Client: A tryptophan sits on a helix at this site on the calponin-homology domain of human IQGAP2. What does a binder need there and nearby?

The target is: LCHLEEAKRWMEVCLVEELPPTTELEEGLRNGVYLAKLAKFFAPKMVSEKKIYDVEQTRYKKSGLHFRHTDNTVQWLRAMESIGLPKIFYPETTDVYDRKNIPRMIYCIHALSLYL

The starting 93-residue minibinder is: GNYDEYEQEMRIERVRRRLRASASYREFRRLLRQWQALSREDDAARRTLIRAANKIFRTGDVAEGKAAGREFKKKQKELIKKMNALVDQIDAL

Backbone model:
């Protein structure tokens, strides 16, 4: 079982960027910005920072989630597909955007780390 | 600026399309090969960081990963300066 804290620390090392505190992390991952940044990290030929919606999170901080934030999670899913990670590991976009199953997303991140 | 290989590849491809039937195509290919070598250096640096980061899942130790992350960012800053200069030269063809 992959712990949320270990996945957070792994992502922070890869991105060289602090993520939200663990107590706020599940909510902070919903906009997919960090997932899209992770996609840029492991698939830099497929993802441009310019294509990450709300990359500075200013819209999110001001107005909360916008449905366009789902584009970020989709980019992450497509980036994993481009490198061949089996789809059995993937969450649905609603698992992230709607917080329906964050543990599924964390499980996928751990599988991704082993695949890379 | 930030390391963004996707944007650099898009700029390069636009030049490739423009120059395919011109006398400058040989020089384009020469500059492109240099850009590609730098891209491979980034690939190697990224793999090194991932190996260090993956120890977090095995042992919980973040120290090696954090040090590797700092080195990766330093390397990317050096690479992007050189890669930007090459793309600027390609754009000028």
């Amino acid at each position: 079982l992959c712990h949320l804290e270990e996945a957070k620390r792994w992502m922070e090392v890869c991105l060289v960027e602090e993520l939200p505190p663990t107590t706020e992390l599940e909510e902070g991952l919903r906009n997919g910005v960090y997932l899209a940044k992770l996609a840029k990290f492991f698939a830099p030929k497929m993802v441009s920072e310019k294509k990450i919606y709300d990359v500075e999170q200013t819209r999110y901080k001001k107005s909360g989630l916008h449905f366009r934030h789902t584009d970020n999670t989709v980019q992450w899913l497509r980036a994993m597909e481009s490198i061949g990670l089996p789809k059995i590991f993937y969450p649905e976009t609603t698992d992230v955007y709607d917080r329906k199953n964050i543990p599924r997303m964390i499980y996928c991140i751990h599988a991704l780390s082993l695949y890379l | 600026g930030n390391y963004d290989e996707y944007e650099q590849e898009m700029r390069i491809e636009r030049v490739r399309r423009r120059l395919r039937a011109s006398a400058s195509y040989r020089e384009f290919r020469r500059l492109l090969r240099q850009w590609q070598a730098l891209s491979r250096e980034d690939d190697a640096a990224r793999r090194t960081l991932i190996r260090a980061a993956n120890k977090i899942f095995r042992t919980g130790d973040v120290a090696e990963g954090k040090a590797a992350g700092r080195e990766f960012k330093k390397k990317q800053k050096e690479l992007i300066k050189k890669m930007n200069a090459l793309v600027d030269q390609i754009d000028a063809l």

Consultant: We can follow the binder's edits round by round, comparing each with the best so far, the working design. All structures and outcomes are computed predictions, not measurements.

Client: Which way does affinity move with D4E and E9M?

Consultant: Slightly upward, in the prediction, so both are kept. In the binder's opening loop, the longer Glu4 trades a hydrogen bond to target Ser48 for a salt bridge with target Lys40. On helix 1, Met9 still rests against target Lys45 but cannot pair with its charge, while binder Asp43 gains such a pairing. Neither edit can be credited alone.

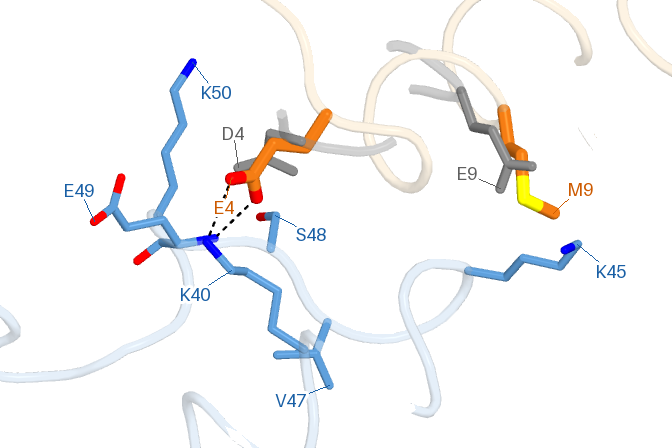
D4E and E9M near target Lys40, Lys45 and Ser48, with old side chains gray, new ones orange and target residues blue. Only one of the repeated predictions is pictured each time, with dashes for its possible hydrogen bonds; the text goes by what most predictions agree on, which may be fewer bonds.

Client: Would R46N make it bind any differently?

Consultant: Yes, far more weakly by prediction, so it is dropped. Arg46, on binder helix 2, lies against target Phe41 and Pro44 and hydrogen-bonds to the Phe41 backbone. Asparagine is probably too short to do both, though the variant cannot be placed reliably enough to tell.

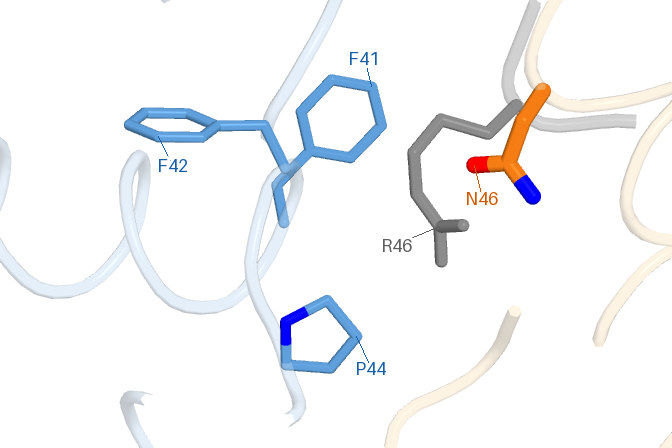
R46N beside target Phe41, Phe42 and Pro44.

Client: After E4D, E5M and L49H, how well does it bind?

Consultant: Less well, as modelled, and none is kept. Binder positions 4 and 5 let go of the target, losing their salt bridges, and binder Tyr6 loses contacts too. On helix 2, His49 adds a hydrogen bond to the backbone of target Val13, which apparently does not compensate.

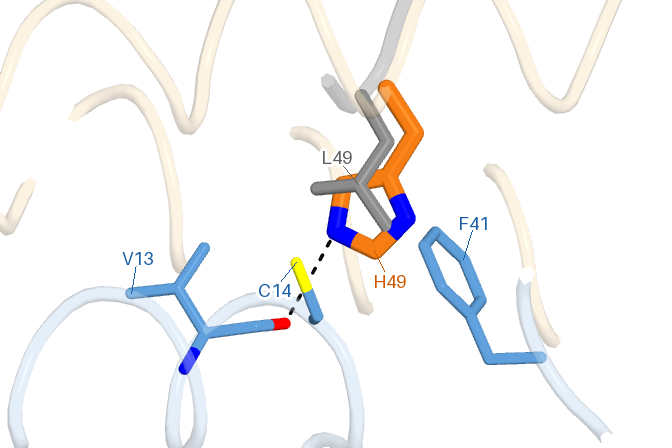
L49H beside target Val13, Cys14 and Phe41.

Client: Is binding preserved with Y3D, E5F and E7M?

Consultant: No, predicted binding is reduced, so the working design stands. Binder Asp3 gains hydrogen bonds around target Ser48, but Met7 loses its predecessor's bond there. Binder Phe5 keeps only target Pro44, and Glu4 loses its bridge to target Lys40. The rearranged loop seems a poor trade.

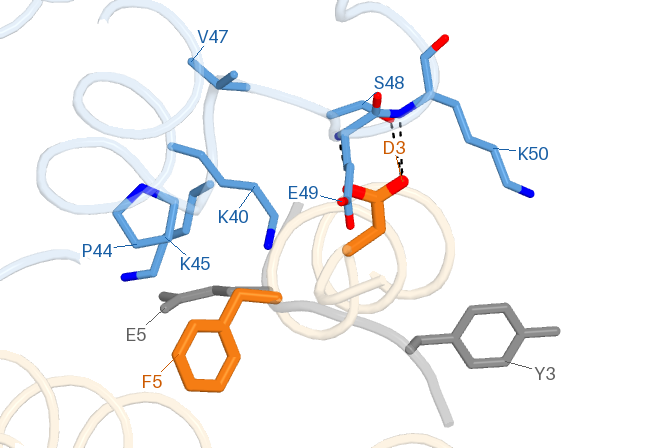
Y3D and E5F near target Pro44, Lys45 and Ser48, with the old binder laid onto the new pose.

Client: Where does affinity go with E5L?

Consultant: Essentially nowhere, the prediction says, so Glu5 stays. Leucine at this helix 1 position touches target Pro44 but gives up both packing and charge pairing with target Lys45. That salt bridge looks dispensable.

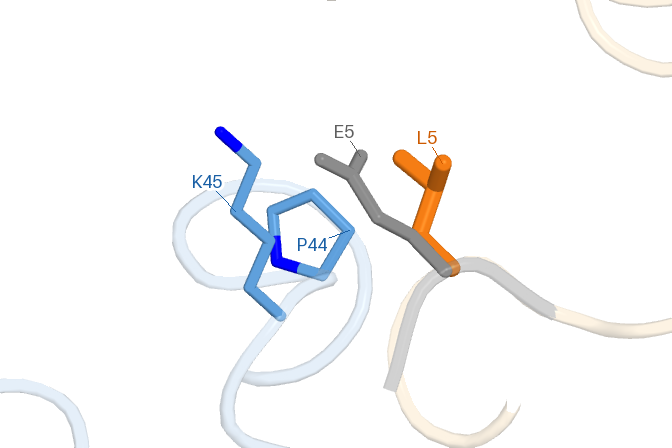
E5L beside target Pro44 and Lys45.

Client: Would V15A, I56L and V62T change binding?

Consultant: Yes, it is predicted to strengthen, and all three carry forward. Binder Ala15, on helix 1, has no stable target contact. Leu56 on helix 2 keeps target Arg9 but leaves Glu6 and Val13, while Thr62 on helix 3 only grazes that arginine. Binder Leu49 gains target Val13 and Cys14, so better nonpolar seating may contribute, but no single edit is isolated.

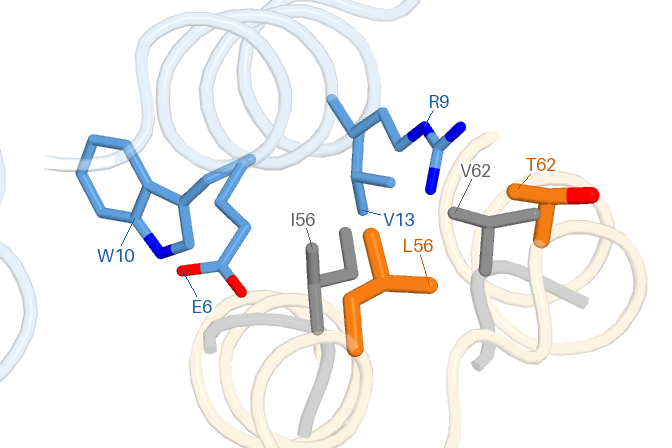
I56L and V62T near target Glu6, Arg9, Trp10 and Val13.

Client: How well does it bind after K73W?

Consultant: Slightly less well, as computed, so Lys73 stays. On binder helix 3, tryptophan keeps target Val16, reaches Phe41 and hydrogen-bonds to the Cys14 backbone. However, binder Tyr6 loses its backbone bond to target Pro44, and binder Leu49 leaves target Val13. The bulky ring may unsettle the fit elsewhere.

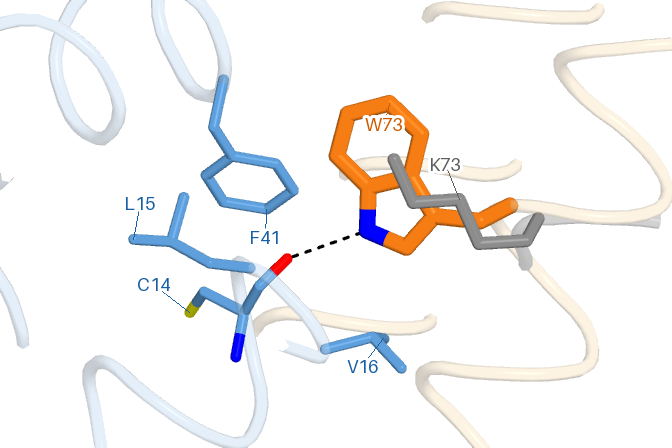
K73W beside target Cys14, Val16 and Phe41.

Client: Does binding hold up with E4D alone?

Consultant: Yes, predicted binding is essentially preserved. The shorter acid swaps the salt bridge with target Lys40 for a hydrogen bond to target Ser48, and still bonds to the backbone of target Glu49. The exchange looks even, and Glu4 remains.

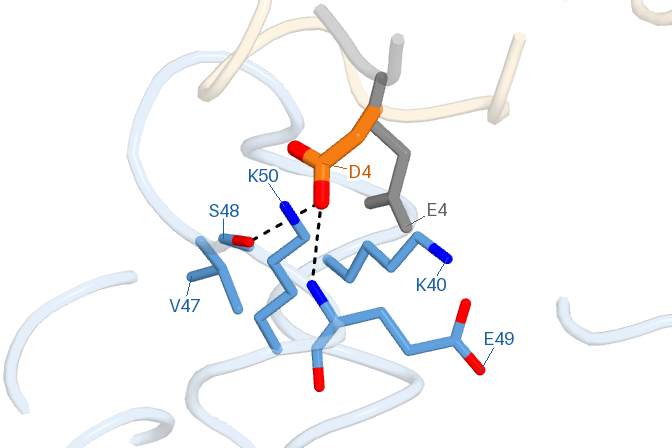
E4D near target Lys40, Ser48 and Glu49.

Client: Which direction does affinity take with E5M alone?

Consultant: Upward, by prediction, and Met5 joins the working design. It lies against both target Pro44 and Lys45, whereas leucine and phenylalanine reached only the proline. A flexible nonpolar chain plausibly suits the proline ring and the lysine's carbon stem. Round three included this edit without those contacts, so its benefit seems to depend on the surrounding sequence.

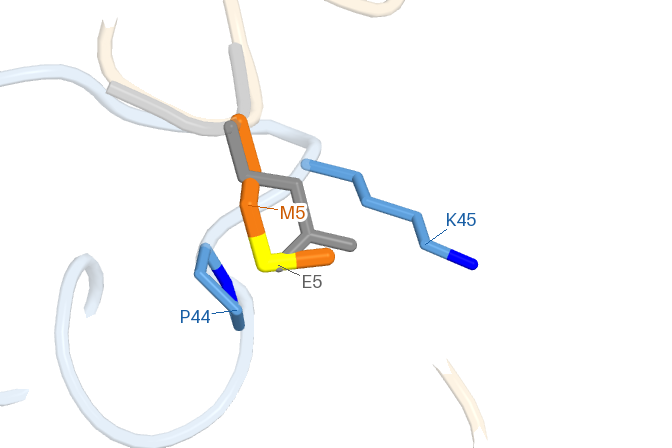
E5M beside target Pro44 and Lys45.

Client: Would L49Q leave it binding differently?

Consultant: Yes, modelled binding is far weaker, so Leu49 stays. The leucine covers a nonpolar patch of target Val13, Cys14 and Phe41. Glutamine bonds to the Val13 backbone but packs only against Phe41, and binder Glu4 loses its hold as well. Burying a polar amide probably costs more than the hydrogen bond repays.

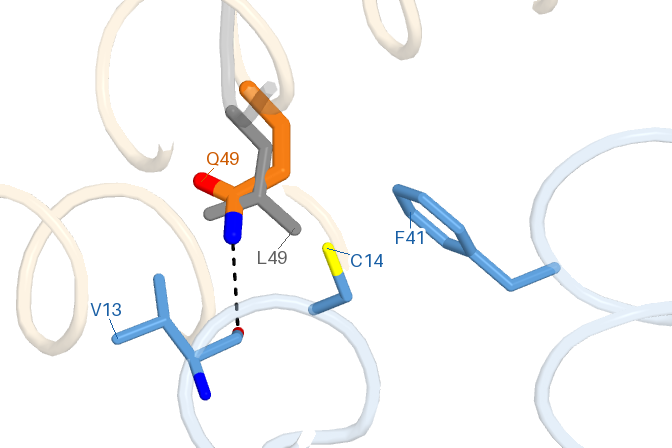
L49Q beside target Val13, Cys14 and Phe41.

Client: After E4S, Y6W and M9D, how does it bind?

Consultant: It is expected to bind less well, so all are dropped. Binder Ser4 loses the links to target Lys40 and Glu49. On helix 1, Trp6 keeps most of tyrosine's contacts but misses target Lys51, and Asp9 touches target Lys45 without forming a salt bridge. Any of these could contribute.

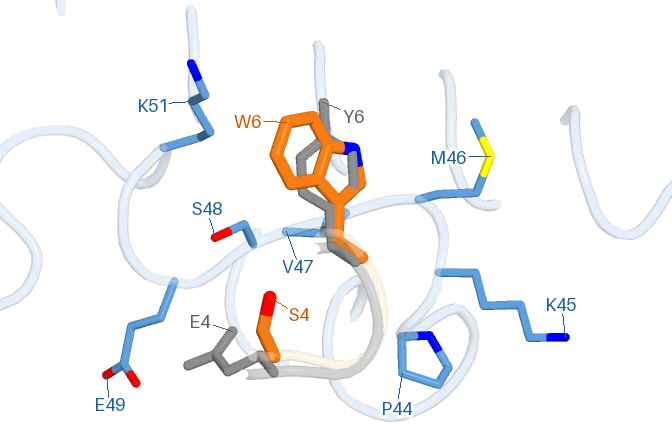
Y6W and E4S along target Pro44 to Glu49 and Lys51.

Client: Is binding preserved with K73V?

Consultant: Yes, essentially, in the prediction, and the working design is unchanged. Valine meets target Val16 as lysine does, suggesting that this contact needs some hydrocarbon but no charge.

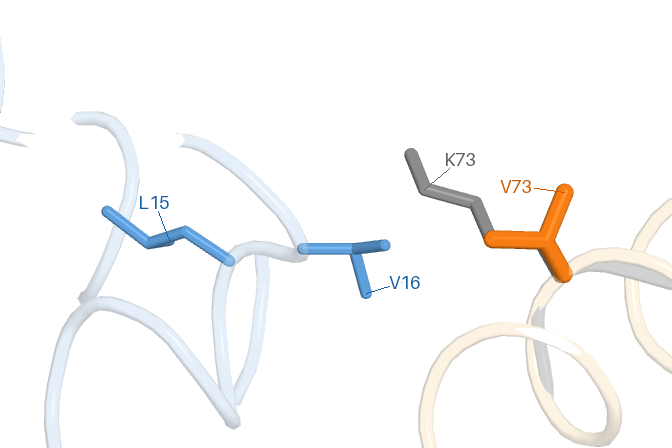
K73V beside target Leu15 and Val16.

Client: Which way does R58E move affinity?

Consultant: Slightly upward, as computed, and it is kept. Neither residue at this helix 2 position holds a contact with the target. Nearby, binder Leu56 shifts from target Val13 to Glu6 and Trp10, and the backbone of binder Gly60 bonds to target Arg9, while some other packing is lost. The contacts do not clearly explain the gain.

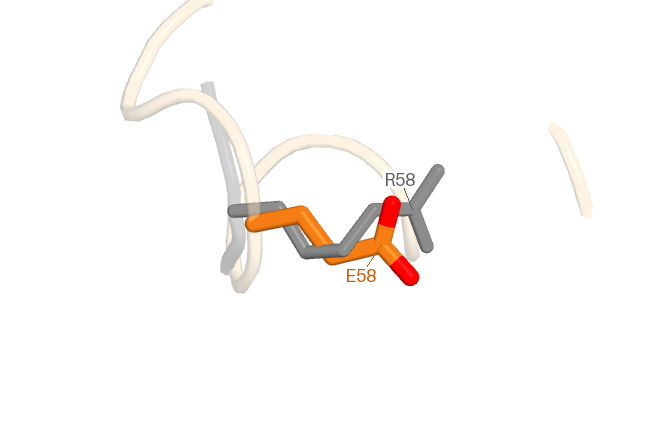
R58E, with no target residue close enough to be drawn.

Client: Would E4D, L49H and T62V alter binding?

Consultant: Yes, it is predicted to weaken, so none is adopted. Binder Asp4 gives up target Lys40, Val62 loses target Val13, and His49 bonds to the backbones of target Val13 and Cys14. E4D alone was neutral, and every variant with a polar residue at binder position 49 has fallen behind. That makes histidine a suspect, though T62V may share the cost.

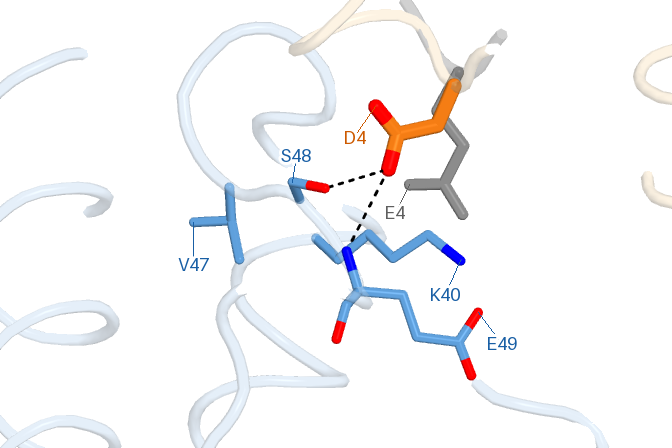
E4D near target Lys40, Val47, Ser48 and Glu49.

Client: How well does it bind after E4R and F57D?

Consultant: Far less well, by prediction, and both are discarded. No dependable bound arrangement emerges, so only the old contacts offer clues. Arginine puts a positive charge where binder Glu4 paired with target Lys40. On helix 2, aspartate replaces the ring that lay against target Trp10 and Ser113. Either could be damaging.

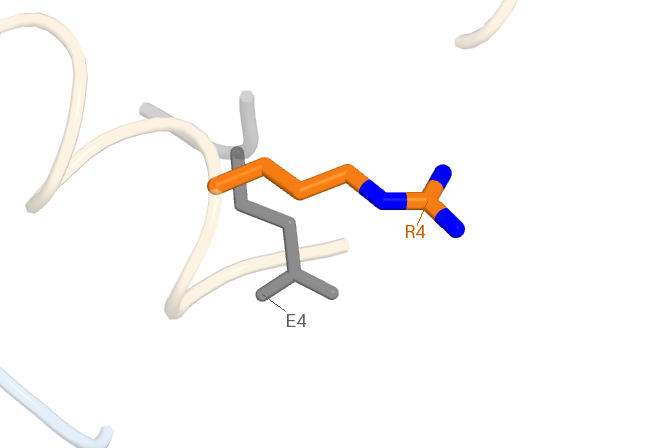
E4R, with the old binder laid onto the new pose and no target residue close enough to be drawn.

Client: Which design comes out best overall?

Consultant: The working design carrying D4E, E5M, E9M, V15A, I56L, R58E and V62T. It is predicted to bind far better than the start, with a confidently modelled interface.

Its sequence is: GNYEMYEQMMRIERARRRLRASASYREFRRLLRQWQALSREDDAARRTLIRAANKLFETGDTAEGKAAGREFKKKQKELIKKMNALVDQIDAL

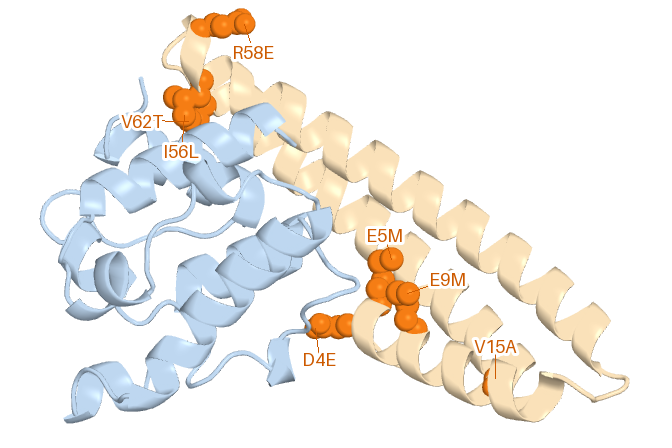
The final complex, with the target pale blue, the binder pale orange and side chains that differ from the start as orange spheres.

Client: So what does this target want from a binder?

Consultant: The predictions favor nonpolar cover for its helices, edged with hydrogen bonds. Around target Phe41, that means binder Arg46 and Leu49, the two best supported by single edits, alongside Ile50 and Phe72. At target Trp10, binder Leu56 and Phe57 supply packing and Asn54 a hydrogen bond, though their separate contributions are untested.

Along the target stretch from Lys40 to Lys51, the predictions favor an acid of either length at binder position 4 and methionine at 5, with binder Tyr6, Glu7 and Met9 completing the contact. Binder position 73 accepts lysine or valine, while tryptophan does slightly worse.

They argue against shortening Arg46 to asparagine or making position 49 polar and, less certainly, against removing the acid at 4 or the ring at 57. An added hydrogen bond is no sure gain when it comes at the expense of nonpolar packing.